A tryptophan on a strand, with a phenylalanine from a nearby helix beside it, marks the binding site on this response regulator receiver protein from Geobacteraceae. The binder is a 70-residue miniprotein that meets it with a helix and two strands. Every structure and every effect on binding described here comes from a prediction model, so each is a plausible guess rather than a measurement.

Target sequence: MKTILLIDDSRPQLLSAKFTLQHGGHRVETVSDPLLALDRIKEVEPDLIITDINMPGKDGIAIVREVRQLAQFSSTPLLVMSTDSQKHLFEQARVAGASGWLMKPVKQEDLLATVNKLLSRE

Starting binder: GSKNFSEEERRRIRFALENIEDFLRELEEGKKVKPFVLMVNFEDAKVRADLGDDPEDYRRAIEEARRLLQ

Co-folded model of the target and the binder:
Amino acid sequence: MKTILLIDDSRPQLLSAKFTLQHGGHRVETVSDPLLALDRIKEVEPDLIITDINMPGKDGIAIVREVRQLAQFSSTPLLVMSTDSQKHLFEQARVAGASGWLMKPVKQEDLLATVNKLLSRE
Amino acid sequence: GSKNFSEEERRRIRFALENIEDFLRELEEGKKVKPFVLMVNFEDAKVRADLGDDPEDYRRAIEEARRLLQ
């Protein structure tokens, strides 16, 4: 069993992703306020983090940067989900230390398969 | 067979292609590239790239994306 933290200000998307990953046998914690994300990450110590990019108050790339400044999360898989196809945002996420970019919409089986693969890496 | 993707779908495939090409360029320049997953889905196809240290993974993903755009 692994713990996944989902960060998304959209309640329907948060619940949909949570349901999918729980069905896959994972423990899922959620954060709907991105300003609380870093504190919840430290509290939960997740094995994998998924964040949306466009959120009011703090974008997901800023969260990626903050997480990677913490040594205990330097290797934690960090997925970014976005409807955006702007190349500069993709590059910013990659340079910030994201582990992957999943362009929405993402099929339930693809989300679970990606998560399982990242959790099985050394 | 050629597929009739919408303009949105073609833009998403092109987005994936361009970014994978950039990663390959960096790898060929000797930069260390951390494993990275790029997933772009649409109704009848997807571009999925699980990219690491092997240039062949990049070339296969580029070939797939180019075939979808033809």
């Amino acid at each position: 069993m692994k713990t996944i933290l989902l960060i998304d200000d959209s309640r329907p998307q948060l619940l949909s992703a949570k349901f999918t990953l729980q069905h896959g046998g994972h423990r899922v914690e959620t954060v709907s306020d991105p300003l609380l994300a870093l504190d919840r990450i430290k509290e939960v110590e997740p094995d994998l983090i998924i964040t949306d990019i466009n959120m009011p108050g703090k974008d997901g790339i800023a969260i990626v940067r903050e997480v990677r400044q913490l040594a205990q999360f330097s290797s934690t898989p960090l997925l970014v989900m976005s409807t955006d196809s702007q190349k500069h945002l993709f590059e910013q996420a990659r340079v910030a230390g994201a582990s992957g970019w999943l362009m929405k919409p993402v099929k339930q089986e693809d989300l679970l398969a990606t998560v399982n693969k990242l959790l099985s890496r050394e | 067979g050629s597929k009739n993707f919408s303009e949105e779908e073609r833009r998403r495939i092109r987005f994936a292609l361009e970014n994978i090409e950039d990663f390959l360029r960096e790898l060929e320049e000797g930069k260390k590239v951390k494993p990275f997953v790029l997933m772009v889905n649409f109704e009848d196809a997807k571009v999925r790239a699980d990219l690491g240290d092997d240039p062949e993974d990049y070339r296969r993903a580029i070939e797939e994306a180019r075939r979808l755009l033809q």

The first mutation, Phe23Tyr, is in the binder's helix, where the phenylalanine rests against the target's Phe90 and Arg94. The modelled interaction is essentially unchanged. Tyrosine keeps these contacts and adds a hydrogen bond to Arg94, which may merely replace a bond to water.

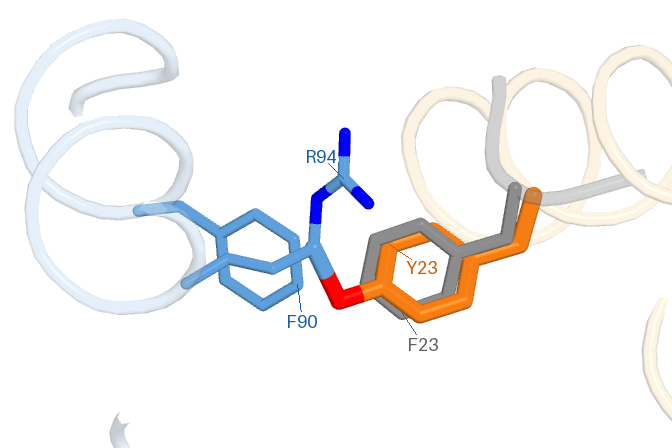
Phe23Tyr, with the old side chain in gray, the new one in orange, and the target's Phe90 and Arg94 in blue. The close-ups each come from a single predicted structure, whose polar contacts are dashed; only those that persist from model to model count as bonds in the text.

Gly1Ser alters the binder's first residue, which has no lasting contact with the target. Predicted binding stays level. Serine finds no steady partner either.

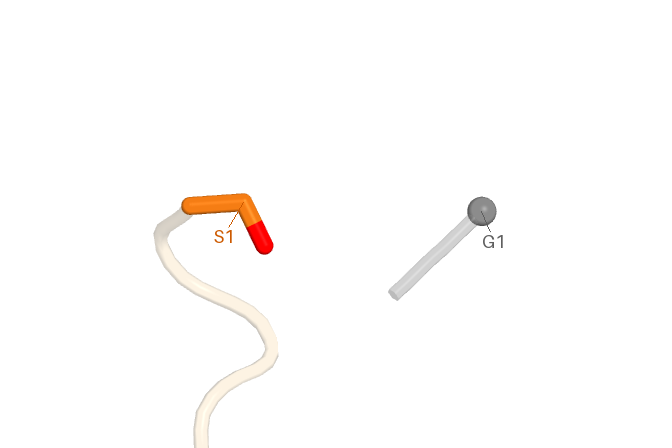
Gly1Ser, with the old binder laid onto the new pose and no target residue close enough to draw.

On the binder's second strand, Arg48Asp replaces an arginine that hydrogen-bonds to the target's Thr114 but lies near its positively charged Lys117. The modelled interaction gets much stronger, and this mutant becomes the best design so far. Aspartate forms a salt bridge with Lys117, while the binder's Asn41 gains contacts with the target's Lys107 and Asp110. Turning repulsion into attraction probably outweighs the lost hydrogen bond.

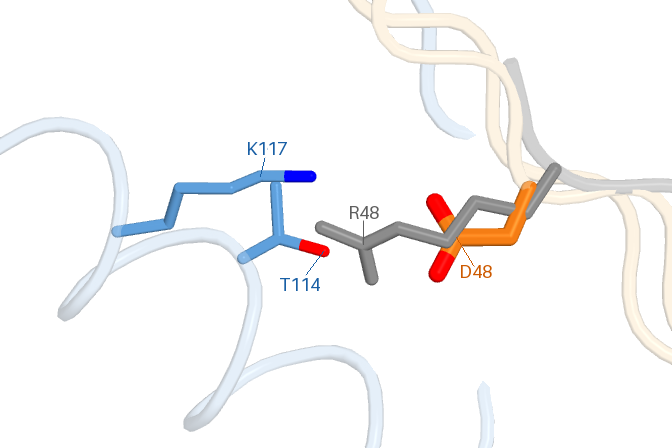
Arg48Asp beside the target's Thr114 and Lys117.

Asp48Lys exchanges that aspartate, paired with the target's Lys117, for a lysine. This weakens the modelled interaction, so aspartate stays. Lysine only grazes the target's Thr114, and the salt bridge is gone. Both positive residues fare worse than aspartate here, which points to charge as the cause.

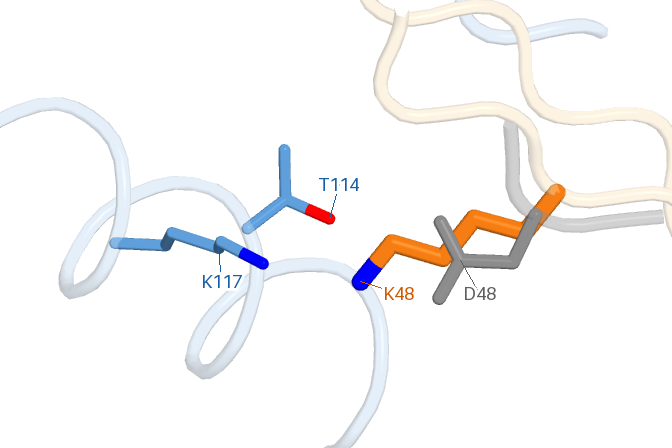
Asp48Lys beside the target's Thr114 and Lys117.

Back in the binder's helix, Phe23Arg removes the ring lying against the target's Phe90 and Arg94. Little changes in the computed interaction, and the mutation is not kept. Arginine leaves Phe90 and forms a salt bridge with the target's Glu91, but it also sits against the like-charged Arg94, so gains and losses may cancel.

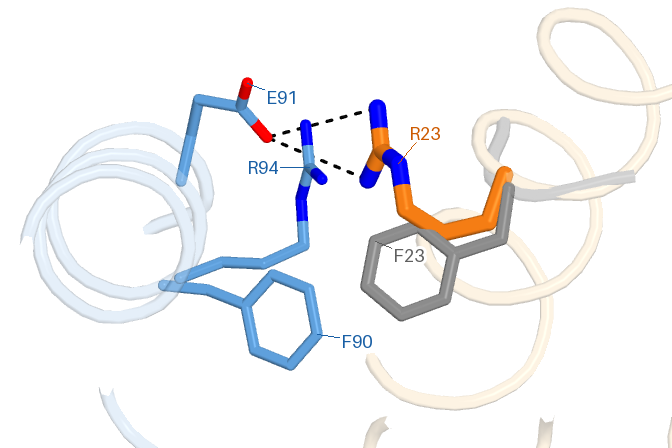
Phe23Arg with the target's Phe90, Glu91 and Arg94.

Phe36Pro falls on the binder's first strand, where the ring nestles among the target's Phe90, Arg94 and the stretch from Ala98 to Trp101. The modelled interaction becomes far weaker. The mutant cannot be placed reliably on the target, so its contacts are unknown. Proline probably both vacates the hydrophobic patch and, lacking a backbone NH, disturbs the strand.

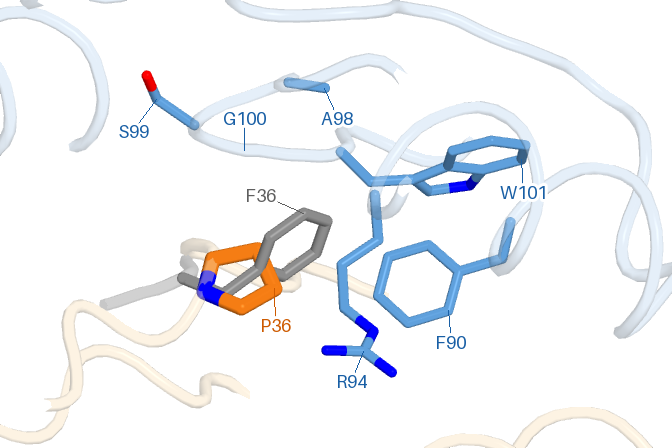
Phe36Pro with the target's Phe90, Arg94 and Ala98 through Trp101.

Next door, Pro35Gln changes a binder loop residue that just brushes the target's Ser99. Predicted binding holds steady, and proline remains. Glutamine makes only glancing contact with the target's Ser99 and Arg121, apparently too little to matter.

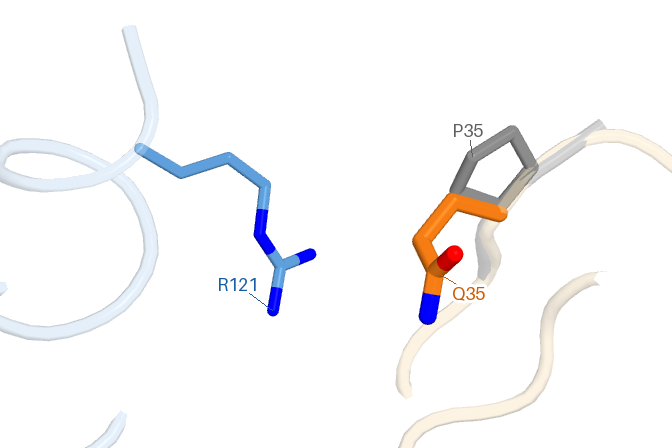
Pro35Gln near the target's Arg121.

Asn41Phe replaces a first-strand asparagine that touches the target's Val106 and hydrogen-bonds to its Asp110 and the backbone of its Lys107. The result is a much weaker modelled interaction. The ring lies against the target's Leu102, Val106 and Asp110 but cannot make those bonds, and the binder's Lys46 loses its salt bridge to Asp110. Covering a charged group with a nonpolar ring is likely costly.

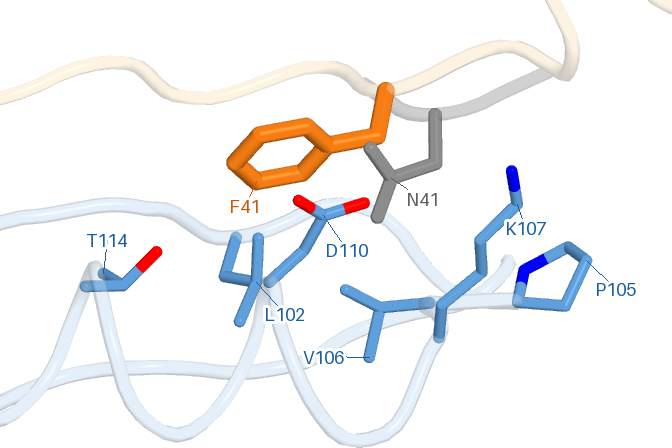
Asn41Phe among target residues including Leu102, Val106, Lys107 and Asp110.

In the binder's second strand, Asp50Asn neutralizes a residue that forms salt bridges with the target's Lys117 and Arg121. The modelled interaction weakens. Asparagine still touches Lys117, but the bridges disappear. Because the two side chains are nearly the same shape, the negative charge is probably what counts.

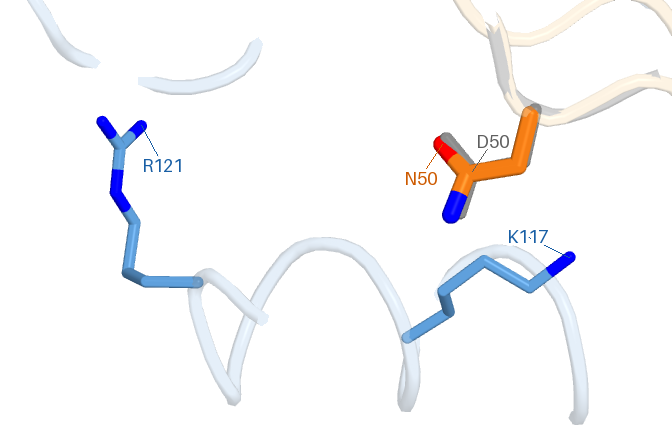
Asp50Asn with the target's Lys117 and Arg121.

Phe23Met puts a flexible, nonpolar chain where the binder's ring meets the target's Phe90 and Arg94. The modelled interaction gets stronger, and Met23 joins Asp48 in the best design so far. Methionine touches the same residues, so the contacts alone do not explain the gain. It may fit between them more comfortably than a rigid phenylalanine or tyrosine.

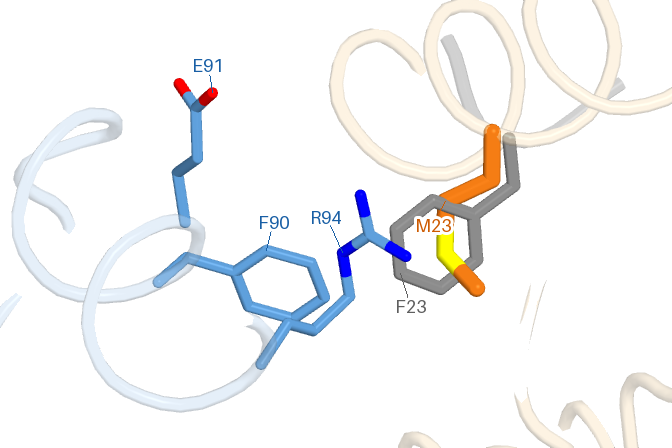
Phe23Met with the target's Phe90, Glu91 and Arg94.

Earlier in the binder's helix, Arg12Val shortens a side chain that lies along the target's Met103 and hydrogen-bonds to the backbone of its Lys104. Predicted binding weakens. Valine keeps the Met103 contact but loses the hydrogen bond, and the binder's Asn41 and Glu43 lose theirs to the target's Lys107. Arginine may help anchor this end of the interface.

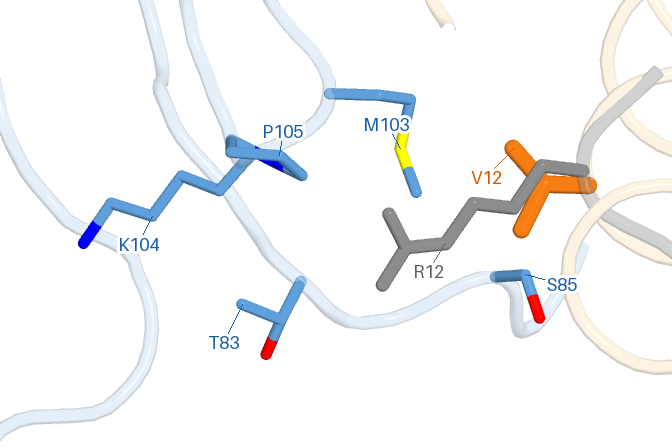
Arg12Val among target residues including Met103 and Lys104.

Val37Asn changes a first-strand residue whose backbone pairs with the target's Ser99 and Trp101. The modelled interaction comes out weaker. The pairing survives, though the binder's Asn41 loses contacts farther along the strand. Valine's branched side chain favors strand geometry far more than asparagine does, which could account for the difference.

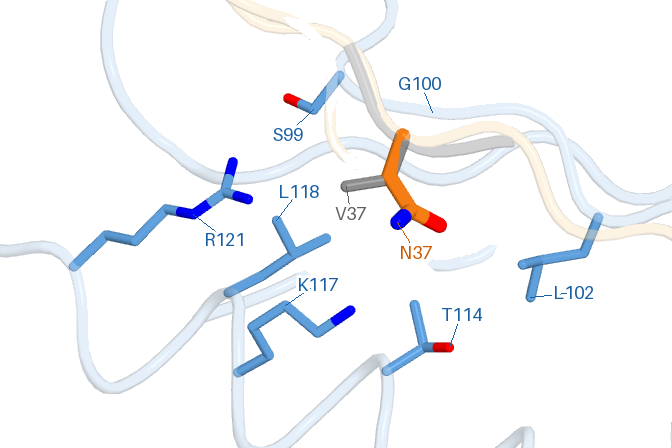
Val37Asn among target residues including Ser99, Leu102 and Leu118.

Arg12Trp brings a bulky ring to the helix position that touches the target's Met103 and bonds to the Lys104 backbone. The computed interaction weakens sharply. Like valine, tryptophan reaches Met103 but gives up that bond, and the binder's hydrogen bonds to the target's Lys107 again vanish. Nonpolar contact, small or large, seems no substitute for arginine's polar tip.

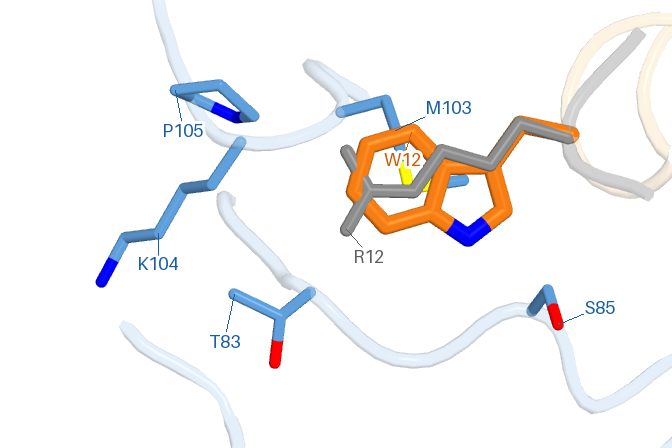
Arg12Trp among target residues including Met103 and Lys104.

Phe42Leu trims a binder loop residue that only skims the target's Lys107. A stronger modelled interaction results, so Leu42 is carried forward. Leucine has just as little contact, although the binder's Val37 now touches the target's Leu118. The local contacts offer no explanation, but the loop may let the strand settle differently.

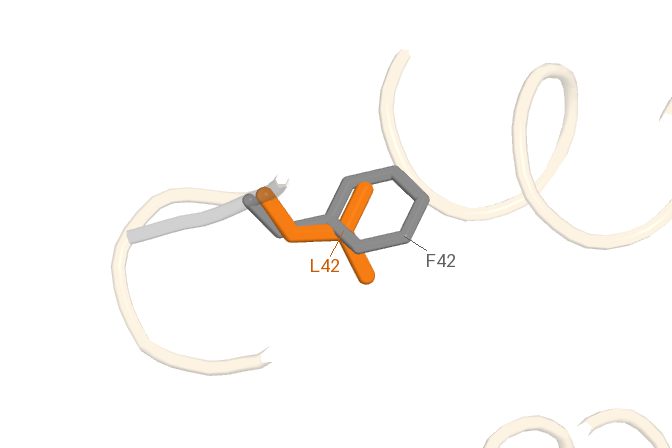
Phe42Leu, with no target residue close enough to draw.

Met23Arg places a charge where the binder's methionine lies against the target's Phe90 and Arg94. Compared with the best design so far, the modelled interaction is weaker. Arginine again pairs with Glu91, crowds the positive Arg94 and leaves Phe90. That trade roughly matches phenylalanine but apparently falls short of methionine, a reminder that a mutation's effect depends on what it replaces.

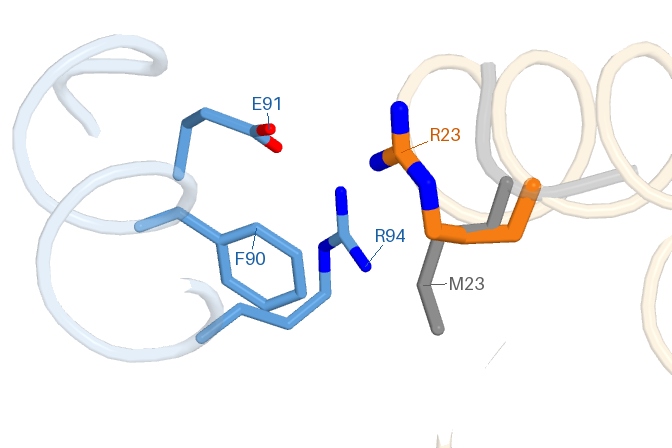
Met23Arg with the target's Phe90, Glu91 and Arg94.

Met39Phe alters a first-strand residue that pairs its backbone with the target's Trp101 and Met103 and rests its side chain on Leu102 and Asp110. Predicted binding gets far weaker. These contacts all persist, and the ring even adds the target's Val106, so they do not account for the drop. A broad, rigid ring may fit poorly where methionine can bend.

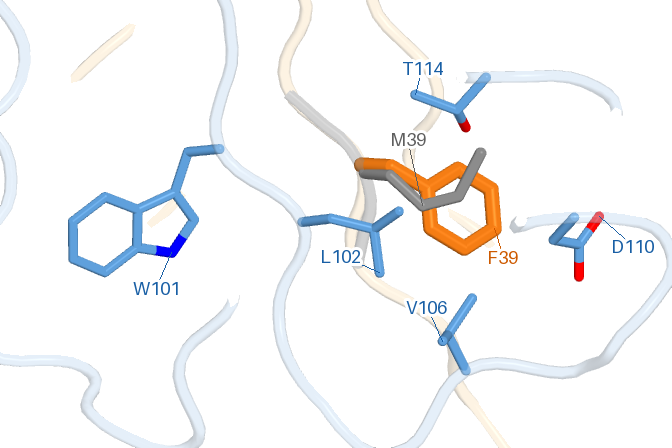
Met39Phe among target residues including Leu102, Val106 and Asp110.

Phe15Tyr adds a hydroxyl to a ring on the binder's helix that is surrounded by the target's Ser85, Gln86, Phe90, Trp101 and Met103. The modelled interaction is greatly weakened. Tyrosine touches Ser85, Gln86 and Lys87 instead, leaving the hydrophobic residues, and the binder's Met23 loses Phe90 as well. The cost of burying a hydroxyl probably pushes the ring out.

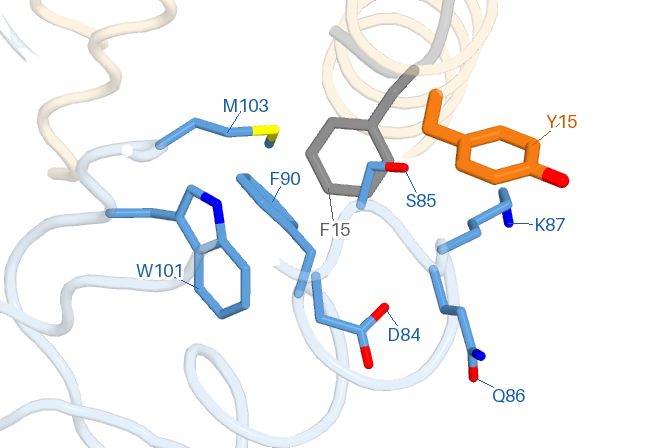
Phe15Tyr among target residues including Ser85, Lys87, Phe90, Trp101 and Met103.

The best design overall is Phe23Met/Phe42Leu/Arg48Asp. Its interface is predicted with confidence, and its modelled interaction is much stronger than that of the starting binder.

Final binder: GSKNFSEEERRRIRFALENIEDMLRELEEGKKVKPFVLMVNLEDAKVDADLGDDPEDYRRAIEEARRLLQ

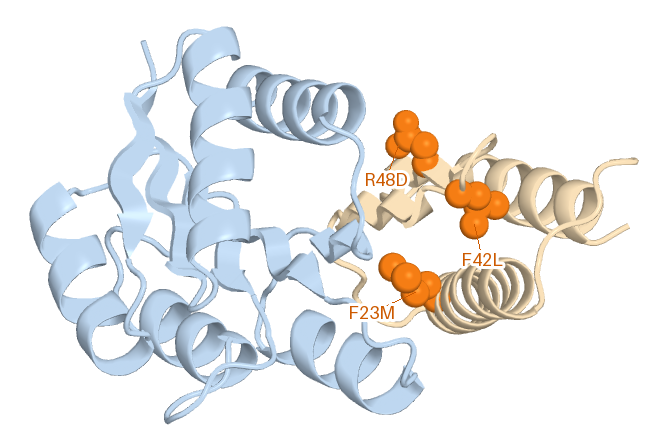
The whole final complex, with the target in pale blue, the binder in pale orange, and the Phe23Met/Phe42Leu/Arg48Asp side chains as orange spheres.

The predictions favor a binder that pairs a strand with the target's backbone from Ser99 to Met103 and covers the hydrophobic patch around its Phe90 and Trp101. On the binder, that means a strand-forming valine at 37, a flexible methionine at 39, and phenylalanines at 15 and 36, supported by Leu38 and Val40. Methionine is the preferred side chain among those tried at 23, and leucine is preferred to phenylalanine at 42, for less obvious reasons.

Around this core, the predictions favor specific polar partners. The binder's Arg12 and Asn41 supply hydrogen bonds to the target's backbone at Lys104 and Lys107. Negative charges at binder positions 48 and 50 suit the target helix bearing Lys117 and Arg121, although only Asp50 keeps steady salt bridges in the final model. The changes to avoid in the binder are positive charge at 48, loss of charge at 50, proline at 36, asparagine at 37, a hydroxyl on the ring at 15, a rigid ring at 39, and hydrophobic replacements at 12 or 41.